Client: What stands out on this target is a tryptophan set in one of its strands, an obvious surface for a binder to lie against. The target is a PaaI family thioesterase from a Syntrophomonadaceae bacterium, and the binder is a nanobody. I want to learn which substitutions make the nanobody better against this site.

Target sequence: MEKQPVARDCFICGWNNEISMKADYYNDVEAGQVFTEVTIPSYGDGWPGIAHGGIVAALLDETSYRSIWLDGNYQRVMATAEMDVRFLRPTPTGQTLKAVGWTVEMDDVQAQVIAEIRLLDGTVTARCKGLLLKPSEAFLEKCNYEAEISVWKVRED

Starting nanobody: QVQLVESGGGLAKPGGSLRLSCVATGTDGWIYSMGWYRQAPGKDRELVAEIIMLSLPRYADSVKGRFTISRDDAKNAVYLQMSDLKSEDTAVYYCNIRVRDTRSWSPDLDSYWGQGTRVTVSS

This is the structural model for those sequences.
Amino acid sequence: MEKQPVARDCFICGWNNEISMKADYYNDVEAGQVFTEVTIPSYGDGWPGIAHGGIVAALLDETSYRSIWLDGNYQRVMATAEMDVRFLRPTPTGQTLKAVGWTVEMDDVQAQVIAEIRLLDGTVTARCKGLLLKPSEAFLEKCNYEAEISVWKVRED
Amino acid sequence: QVQLVESGGGLAKPGGSLRLSCVATGTDGWIYSMGWYRQAPGKDRELVAEIIMLSLPRYADSVKGRFTISRDDAKNAVYLQMSDLKSEDTAVYYCNIRVRDTRSWSPDLDSYWGQGTRVTVSS
Repeated sequence: MEKQPVARDCFICGWNNEISMKADYYNDVEAGQVFTEVTIPSYGDGWPGIAHGGIVAALLDETSYRSIWLDGNYQRVMATAEMDVRFLRPTPTGQTLKAVGWTVEMDDVQAQVIAEIRLLDGTVTARCKGLLLKPSEAFLEKCNYEAEISVWKVRED
Repeated sequence: QVQLVESGGGLAKPGGSLRLSCVATGTDGWIYSMGWYRQAPGKDRELVAEIIMLSLPRYADSVKGRFTISRDDAKNAVYLQMSDLKSEDTAVYYCNIRVRDTRSWSPDLDSYWGQGTRVTVSS
């Protein structure tokens, strides 16, 4: 399965961020899904041993977003406009989780995306539905998008 | 009701060309992928080429550089331009689409197949 590139400073995947989860994402083109196996570190706690809901939401946001790259077009850029998060069970910190994301529909300017966080036994602890929109050219210039993506790389094992 | 209508098969000589066409009708969802598979006598069906989502096509190694897949979104059509045909390309070619139900939050993809169009490459 193809491994996706990671950003420099992203809290979920970043290769140059000391507090990043350093999640590695893989394309499962046959299933139409992206996935990662990742551990939320203890500094992501809300209640002791339980991930803060905002950290859970950040992992869901990243996972659902990365589904738009399943075809290998990593130049495609969108921004999360809306996210509906459902917290079904406590998500533990300190153990391996599986996050899975997929695109419900997409065109050149928008995508509807879903992600789930699962325990390794398959229990879903949280899920989201997201709406992604293509940002304006002015926004991309302001955030220096071209320079940012130029340092993305596939993380070495 | 989803229907896939294939055309363009037939007989070719080695080094020749054929163009396969497939038109999808009756889809009620988002087409995740469109592509072509083939099955030679006594072999399993195998992927030839597909277009995943909006991006670059994927090809089997055996056809890279010789076959080109393309799609026409207005017609819900997918095409396979086959060039430099070889005897090992002889097979029944099947159009395939995979569709995600936009009304469901399931990750499942529904697969639909054409009836097949025969390609024969012989000297």

Consultant: That tryptophan is the target's W102, and the strand runs on through T103, V104, E105 and M106. Nearby loops bring in two acidic residues, the target's E30 and D71. Everything here, structures and binding outcomes alike, is computed from predicted interfaces; none of it has been measured. Residues are numbered straight along each chain, not by an antibody scheme.

Client: Start with the binder's CDR3. Trial 1 makes R100G in the starting design. What happens?

Consultant: The modelled interface deteriorates severely, so the starting design remains the current lead. The binder's R100 side chain hydrogen-bonds to the backbone of the target's G32 and T103 and lies against W102 and V104. Glycine has no side chain to do any of this, which probably explains the drop. The model can't place the variant reliably, so its own contacts can't be read.

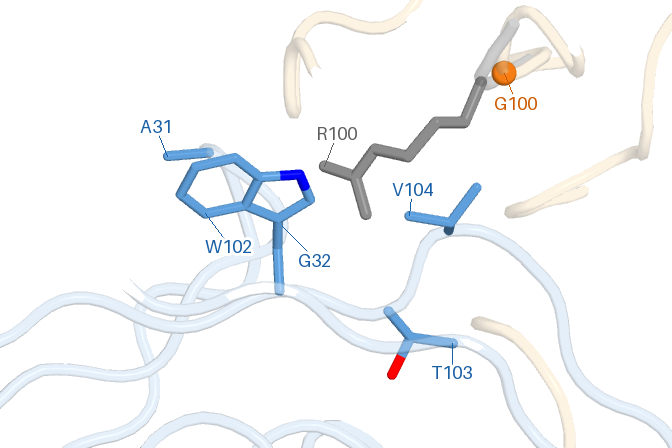
R100G laid onto the earlier pose, with the old side chain gray, the new residue orange and the target's A31, G32, W102, T103 and V104 blue. These views use one predicted model apiece and draw its polar contacts as dashes; the description keeps to bonds found in a majority of the models.

Client: Trial 2 moves to CDR2, with L54Q. Does a polar residue suit that spot?

Consultant: It is predicted to bind better and becomes the current lead. The binder's L54 rests on the target's M106 and D107. Q54 instead hydrogen-bonds to the target's R76, while its backbone bonds to D71. The likely reason is polarity: glutamine can bond with the polar groups here, and leucine's side chain cannot. The binder's neighboring M53 loses its contact with M106, apparently at little cost.

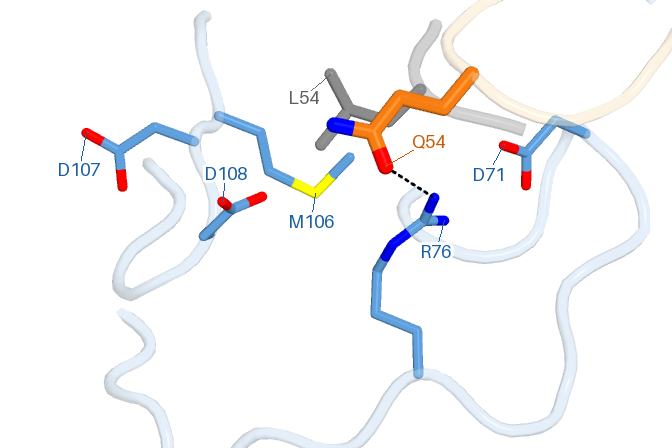
L54Q beside the target's D71, R76, M106, D107 and D108.

Client: Trial 3 pairs two CDR2 substitutions, E50R/S55T. One reverses a charge; the other adds a methyl group. What comes of them?

Consultant: Essentially nothing: the pair ranks level with the current lead, which stays. The binder's E50 sits near the target's E30, two like charges, and R50 turns that into a salt bridge. T55 keeps side-chain hydrogen bonds to D71, as S55 did. A new salt bridge might be expected to help, but the binder's R58 loses its contact with the target's V29 at the same time, and the two effects may offset each other.

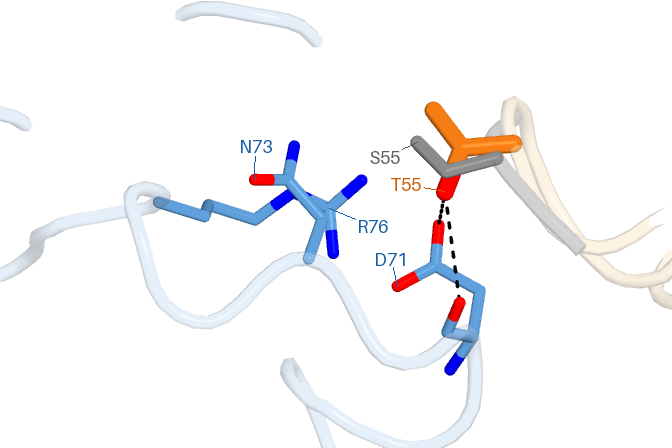
S55T beside the target's D71, N73 and R76.

Client: Trial 4 joins CDR1 to CDR2: W30L/Q54R. How does that pair do?

Consultant: It ranks better, and the current lead now carries L30 and R54. The binder's W30 covers the target's T103, V104 and E105 and bonds to the backbone of M106. L30 touches only T103, but its backbone pairs with that of V104. R54 gives up the bond to R76 and forms a salt bridge with the target's D108. That pairing of opposite charges may help, though the trial can't divide the credit between the two substitutions.

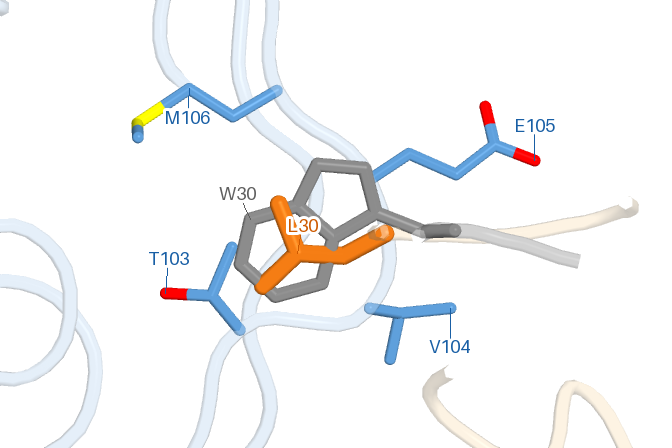
W30L beside the target's T103, V104, E105 and M106.

Client: Trial 5 makes three changes to that lead: L30W/M53H/R54L. Two of them restore starting residues. What do the predictions say?

Consultant: The combination is computed to be strongly unfavorable, and the current lead stands. The contact list doesn't look poor. W30 regains its broad contact with the target's T103, V104 and E105, and H53 still reaches I68, L70, D71, T103 and M106. What disappears is at position 54, where L54 has neither the salt bridge to D108 nor the backbone bond to D71. Losing that charge pairing may matter, but three changes together leave the cause open.

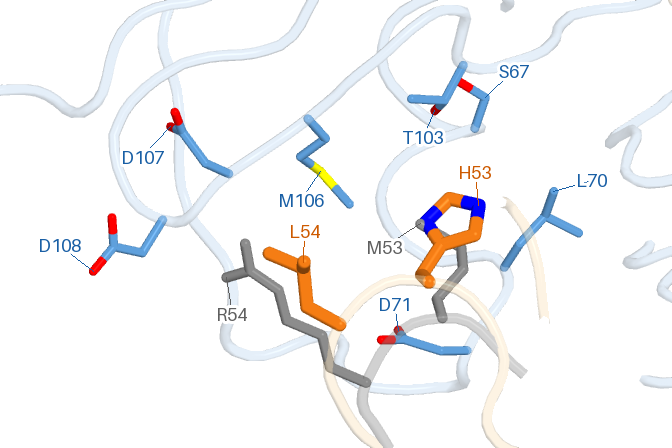
M53H and R54L beside the target's S67, L70, D71, T103, M106, D107 and D108.

Client: Trial 6 also has three: L30R in CDR1, with S55T/L56G in CDR2. And the result?

Consultant: It is predicted to bind much worse, so the current lead is kept. In that lead, the binder's L30 lies on the target's T103, S55 bonds to D71, and L56 rests on V29 and D71. The variant has no dependable modelled position, so what replaces those contacts is unknown. Glycine certainly removes the leucine side chain at 56, one plausible source of the loss, but no single substitution can be blamed.

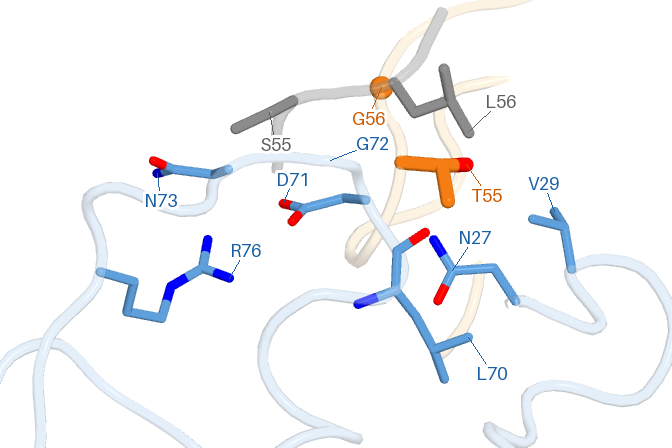
S55T and L56G laid onto the earlier pose, beside the target's N27, V29, L70, D71, G72, N73 and R76.

Client: Trial 7 takes R54L alone. What does it show about position 54?

Consultant: On its own, this substitution makes the modelled interface far worse, and the current lead keeps R54. The backbone bond to the target's D71 survives, so the side chain is the main difference at this position: the salt bridge to D108 gives way to contact with M106. The binder's S55 also loses some of its contact with D71. An uncharged, greasy side chain can't replace an ionic partner, which is the likely reason.

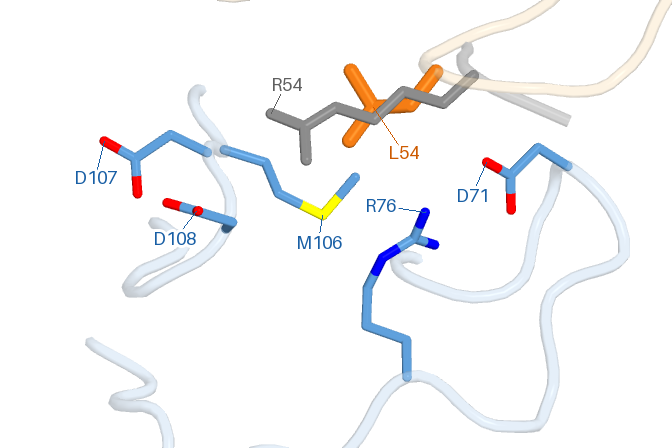
R54L beside the target's D71, R76, M106, D107 and D108.

Client: Trial 8 spans two loops: M53L/R54Q in CDR2 and T102P in CDR3. Where does that land?

Consultant: It ranks better and becomes the current lead, with L53, Q54 and P102. The contacts don't make the reason obvious. L53 keeps the target's D71 and M106 but leaves I68 and L70. Q54 keeps the backbone bond to D71 without the salt bridge to D108. P102 trades contact with V104 for a backbone bond to K129. Elsewhere, the binder's R100 gains a bond to the backbone of A31. The gain belongs to the set, not to any one member.

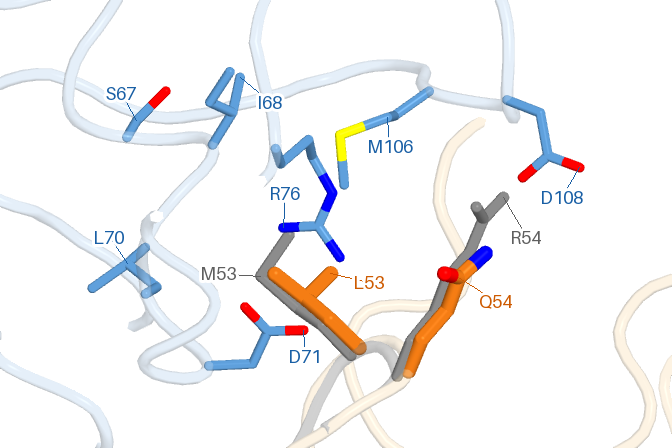
M53L and R54Q beside the target's S67, I68, L70, D71, R76, M106 and D108.

Client: Trial 9 changes P57K in CDR2 and R103H/S104T in CDR3. Any effect?

Consultant: No real change in predicted binding, so the current lead stays. Neither the binder's P57 nor its R103 has a lasting contact with the target, before or after substitution. Position 104 only grazes the target's I114, as serine or as threonine. With so little contact to alter, a flat result is unsurprising.

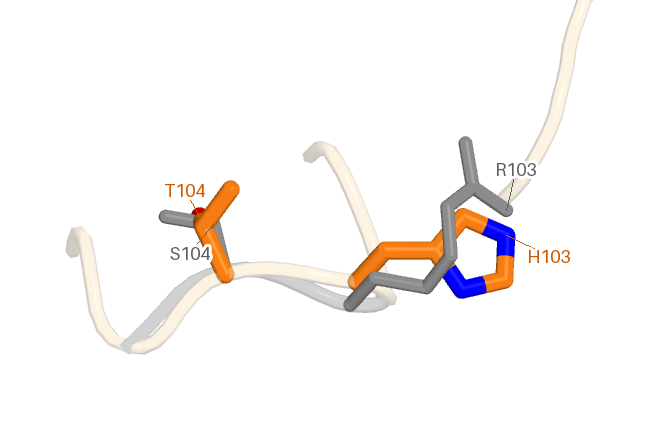
R103H and S104T, with no target residue close enough to be drawn.

Client: Trial 10 is a single CDR2 substitution, R58T. How does it fare?

Consultant: The modelled interface deteriorates, though less drastically than in the worst trials, and the current lead keeps R58. That arginine forms a salt bridge with the target's E30 and lies against V29. T58 makes no steady contact. Threonine is shorter and uncharged, so it can't balance the glutamate, which probably accounts for the loss.

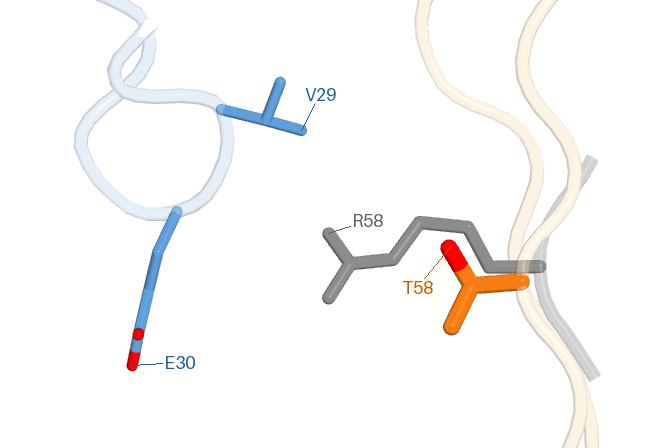
R58T beside the target's V29 and E30.

Client: Trial 11 pairs R98L with S104T, both in CDR3. What is the outcome?

Consultant: Far worse predicted binding; the current lead is unchanged. The binder's R98 side chain hydrogen-bonds to the backbone of the target's E30, and L98 finds no steady contact. Leucine's side chain can't hydrogen-bond, so R98L is the likely culprit. S104T was also part of the neutral set in trial 9, which supports that reading without proving it.

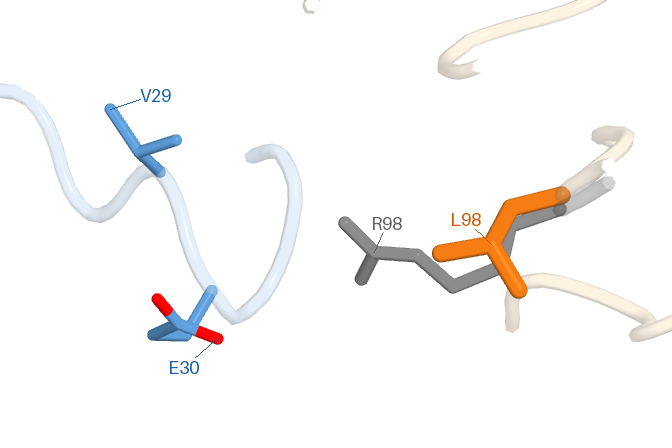
R98L beside the target's V29 and E30.

Client: Trial 12 brings in two aromatic residues: L30F in CDR1 and L56Y in CDR2. Do they suit the site?

Consultant: Together they are computed to be highly unfavorable, and the current lead holds. Y56 keeps the target's V29 and D71 and even adds a bond to the backbone of L70. F30, however, makes only light contact with T103, V104 and E105 and loses the backbone pairing with V104. The binder's Q54 also loses its backbone bond to D71. The larger side chains may disturb the fit, but the pair doesn't show which one is responsible.

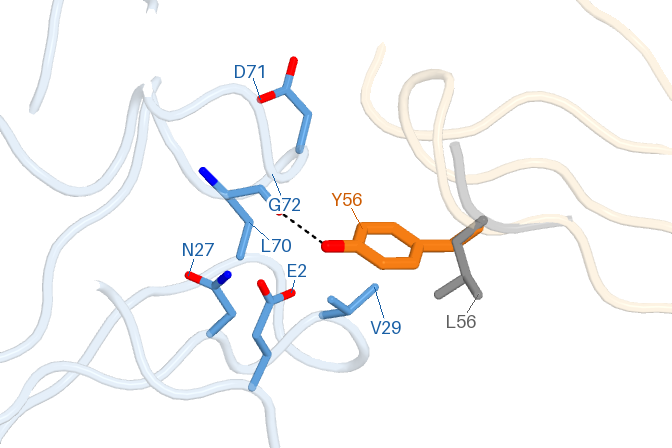
L56Y beside the target's E2, N27, V29, L70, D71 and G72, with the old binder laid onto the new pose.

Client: Trial 13 tests R103H by itself. Does that CDR3 arginine matter?

Consultant: Apparently not: the variant ranks about even, and the current lead remains. Neither R103 nor H103 holds a steady contact with the target. Positive charge in a binder is evidently useful only where it has something to meet.

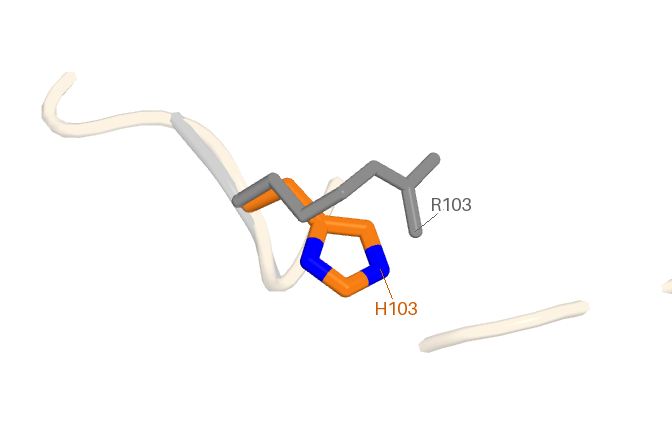
R103H, with no target residue close enough to be drawn.

Client: Trial 14 alters three CDR3 positions, D101I/S104N/L109I. What follows?

Consultant: The set ranks far worse, leaving the current lead in place. The contacts offer little explanation. The binder's D101 lies only at the fringe of the target's V104, S104 at that of I114, and L109 at that of E30, A31 and G32. The variant's pose is too uncertain to interpret, and the three substitutions can't be separated.

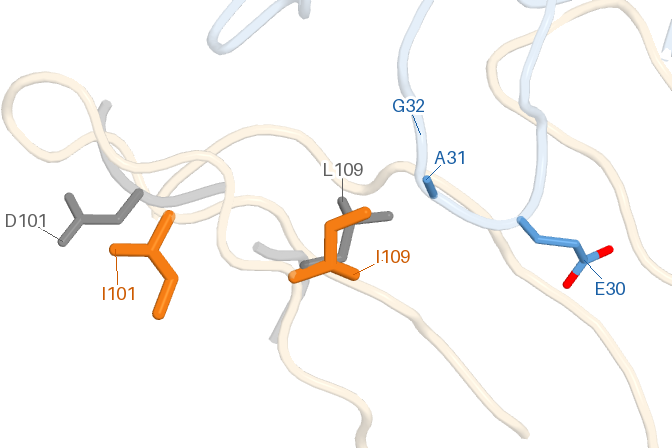
D101I and L109I beside the target's E30, A31 and G32.

Client: Trial 15 is S33A, in CDR1. Does losing that hydroxyl matter?

Consultant: Predicted binding is about the same, and the current lead is retained. Position 33 has no steady contact with the target as serine or alanine, which fits the result. The binder's S106 does lose a backbone bond to the target's W102, but that loss evidently costs little here.

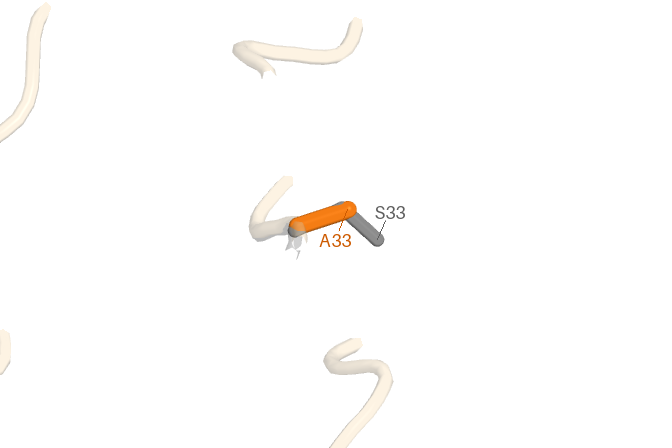
S33A, with no target residue close enough to be drawn.

Client: Trial 16 combines L53G and S55T in CDR2. How does it rank?

Consultant: Much worse, so the current lead survives. The binder's L53 rests on the target's D71 and M106, while G53 only just reaches D71. T55 keeps its hydrogen bonds to D71. Losing the leucine side chain is the likelier cause, especially as S55T was also in the neutral pair of trial 3, but this trial doesn't isolate it.

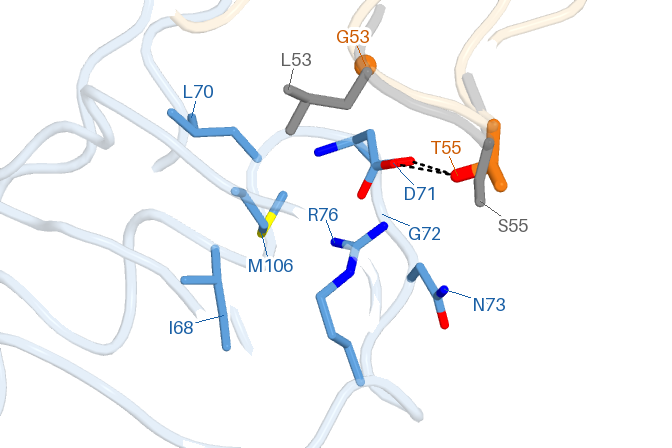
L53G and S55T beside the target's I68, L70, D71, G72, N73, R76 and M106.

Client: So which design finishes as the overall best?

Consultant: The lead from trial 8, which differs from the start by W30L/M53L/L54Q/T102P. It is predicted to bind far better than the starting design, and its modelled interface is a confident one.

Final nanobody: QVQLVESGGGLAKPGGSLRLSCVATGTDGLIYSMGWYRQAPGKDRELVAEIILQSLPRYADSVKGRFTISRDDAKNAVYLQMSDLKSEDTAVYYCNIRVRDPRSWSPDLDSYWGQGTRVTVSS

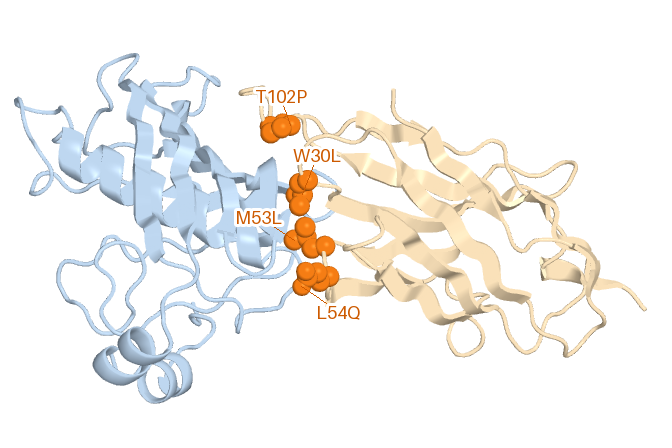
The whole final complex, with the target pale blue, the binder pale orange and the side chains that differ from the start shown as orange spheres.

Client: What, then, does this target want from a binder?

Consultant: The predictions most clearly favor arginine at three binder positions. R100 serves the target's W102 to V104 strand and the backbone of G32. R58 answers the charge of E30. R98 bonds to E30's backbone, though its test included a second substitution. Shortening or neutralizing these side chains is what to avoid.

At binder position 54, beside the target's D71, R76 and D108, they favor a polar side chain. Glutamine and arginine both appear in improved designs, while leucine in place of arginine is sharply unfavorable. Which polar residue is better remains unsettled.

Binder positions 30, 53 and 56 carry leucine in the final design, touching the target's T103 and V104, D71 and M106, and V29 and D71 respectively. Glycine at 53 or 56, and arginine or phenylalanine at 30, appear only in sets that rank far worse, so caution is sensible, but none of these was tested alone. S55 bonds well to D71, and threonine there shows no benefit.

Binder positions 33 and 103 tolerate the substitutions tried, so they offer freedom more than gain. The final model also sets the binder's P107 against W102, the tryptophan you began with, and its W105 against I114, R127, C128 and K129. Those two were never varied, so their importance is only an expectation.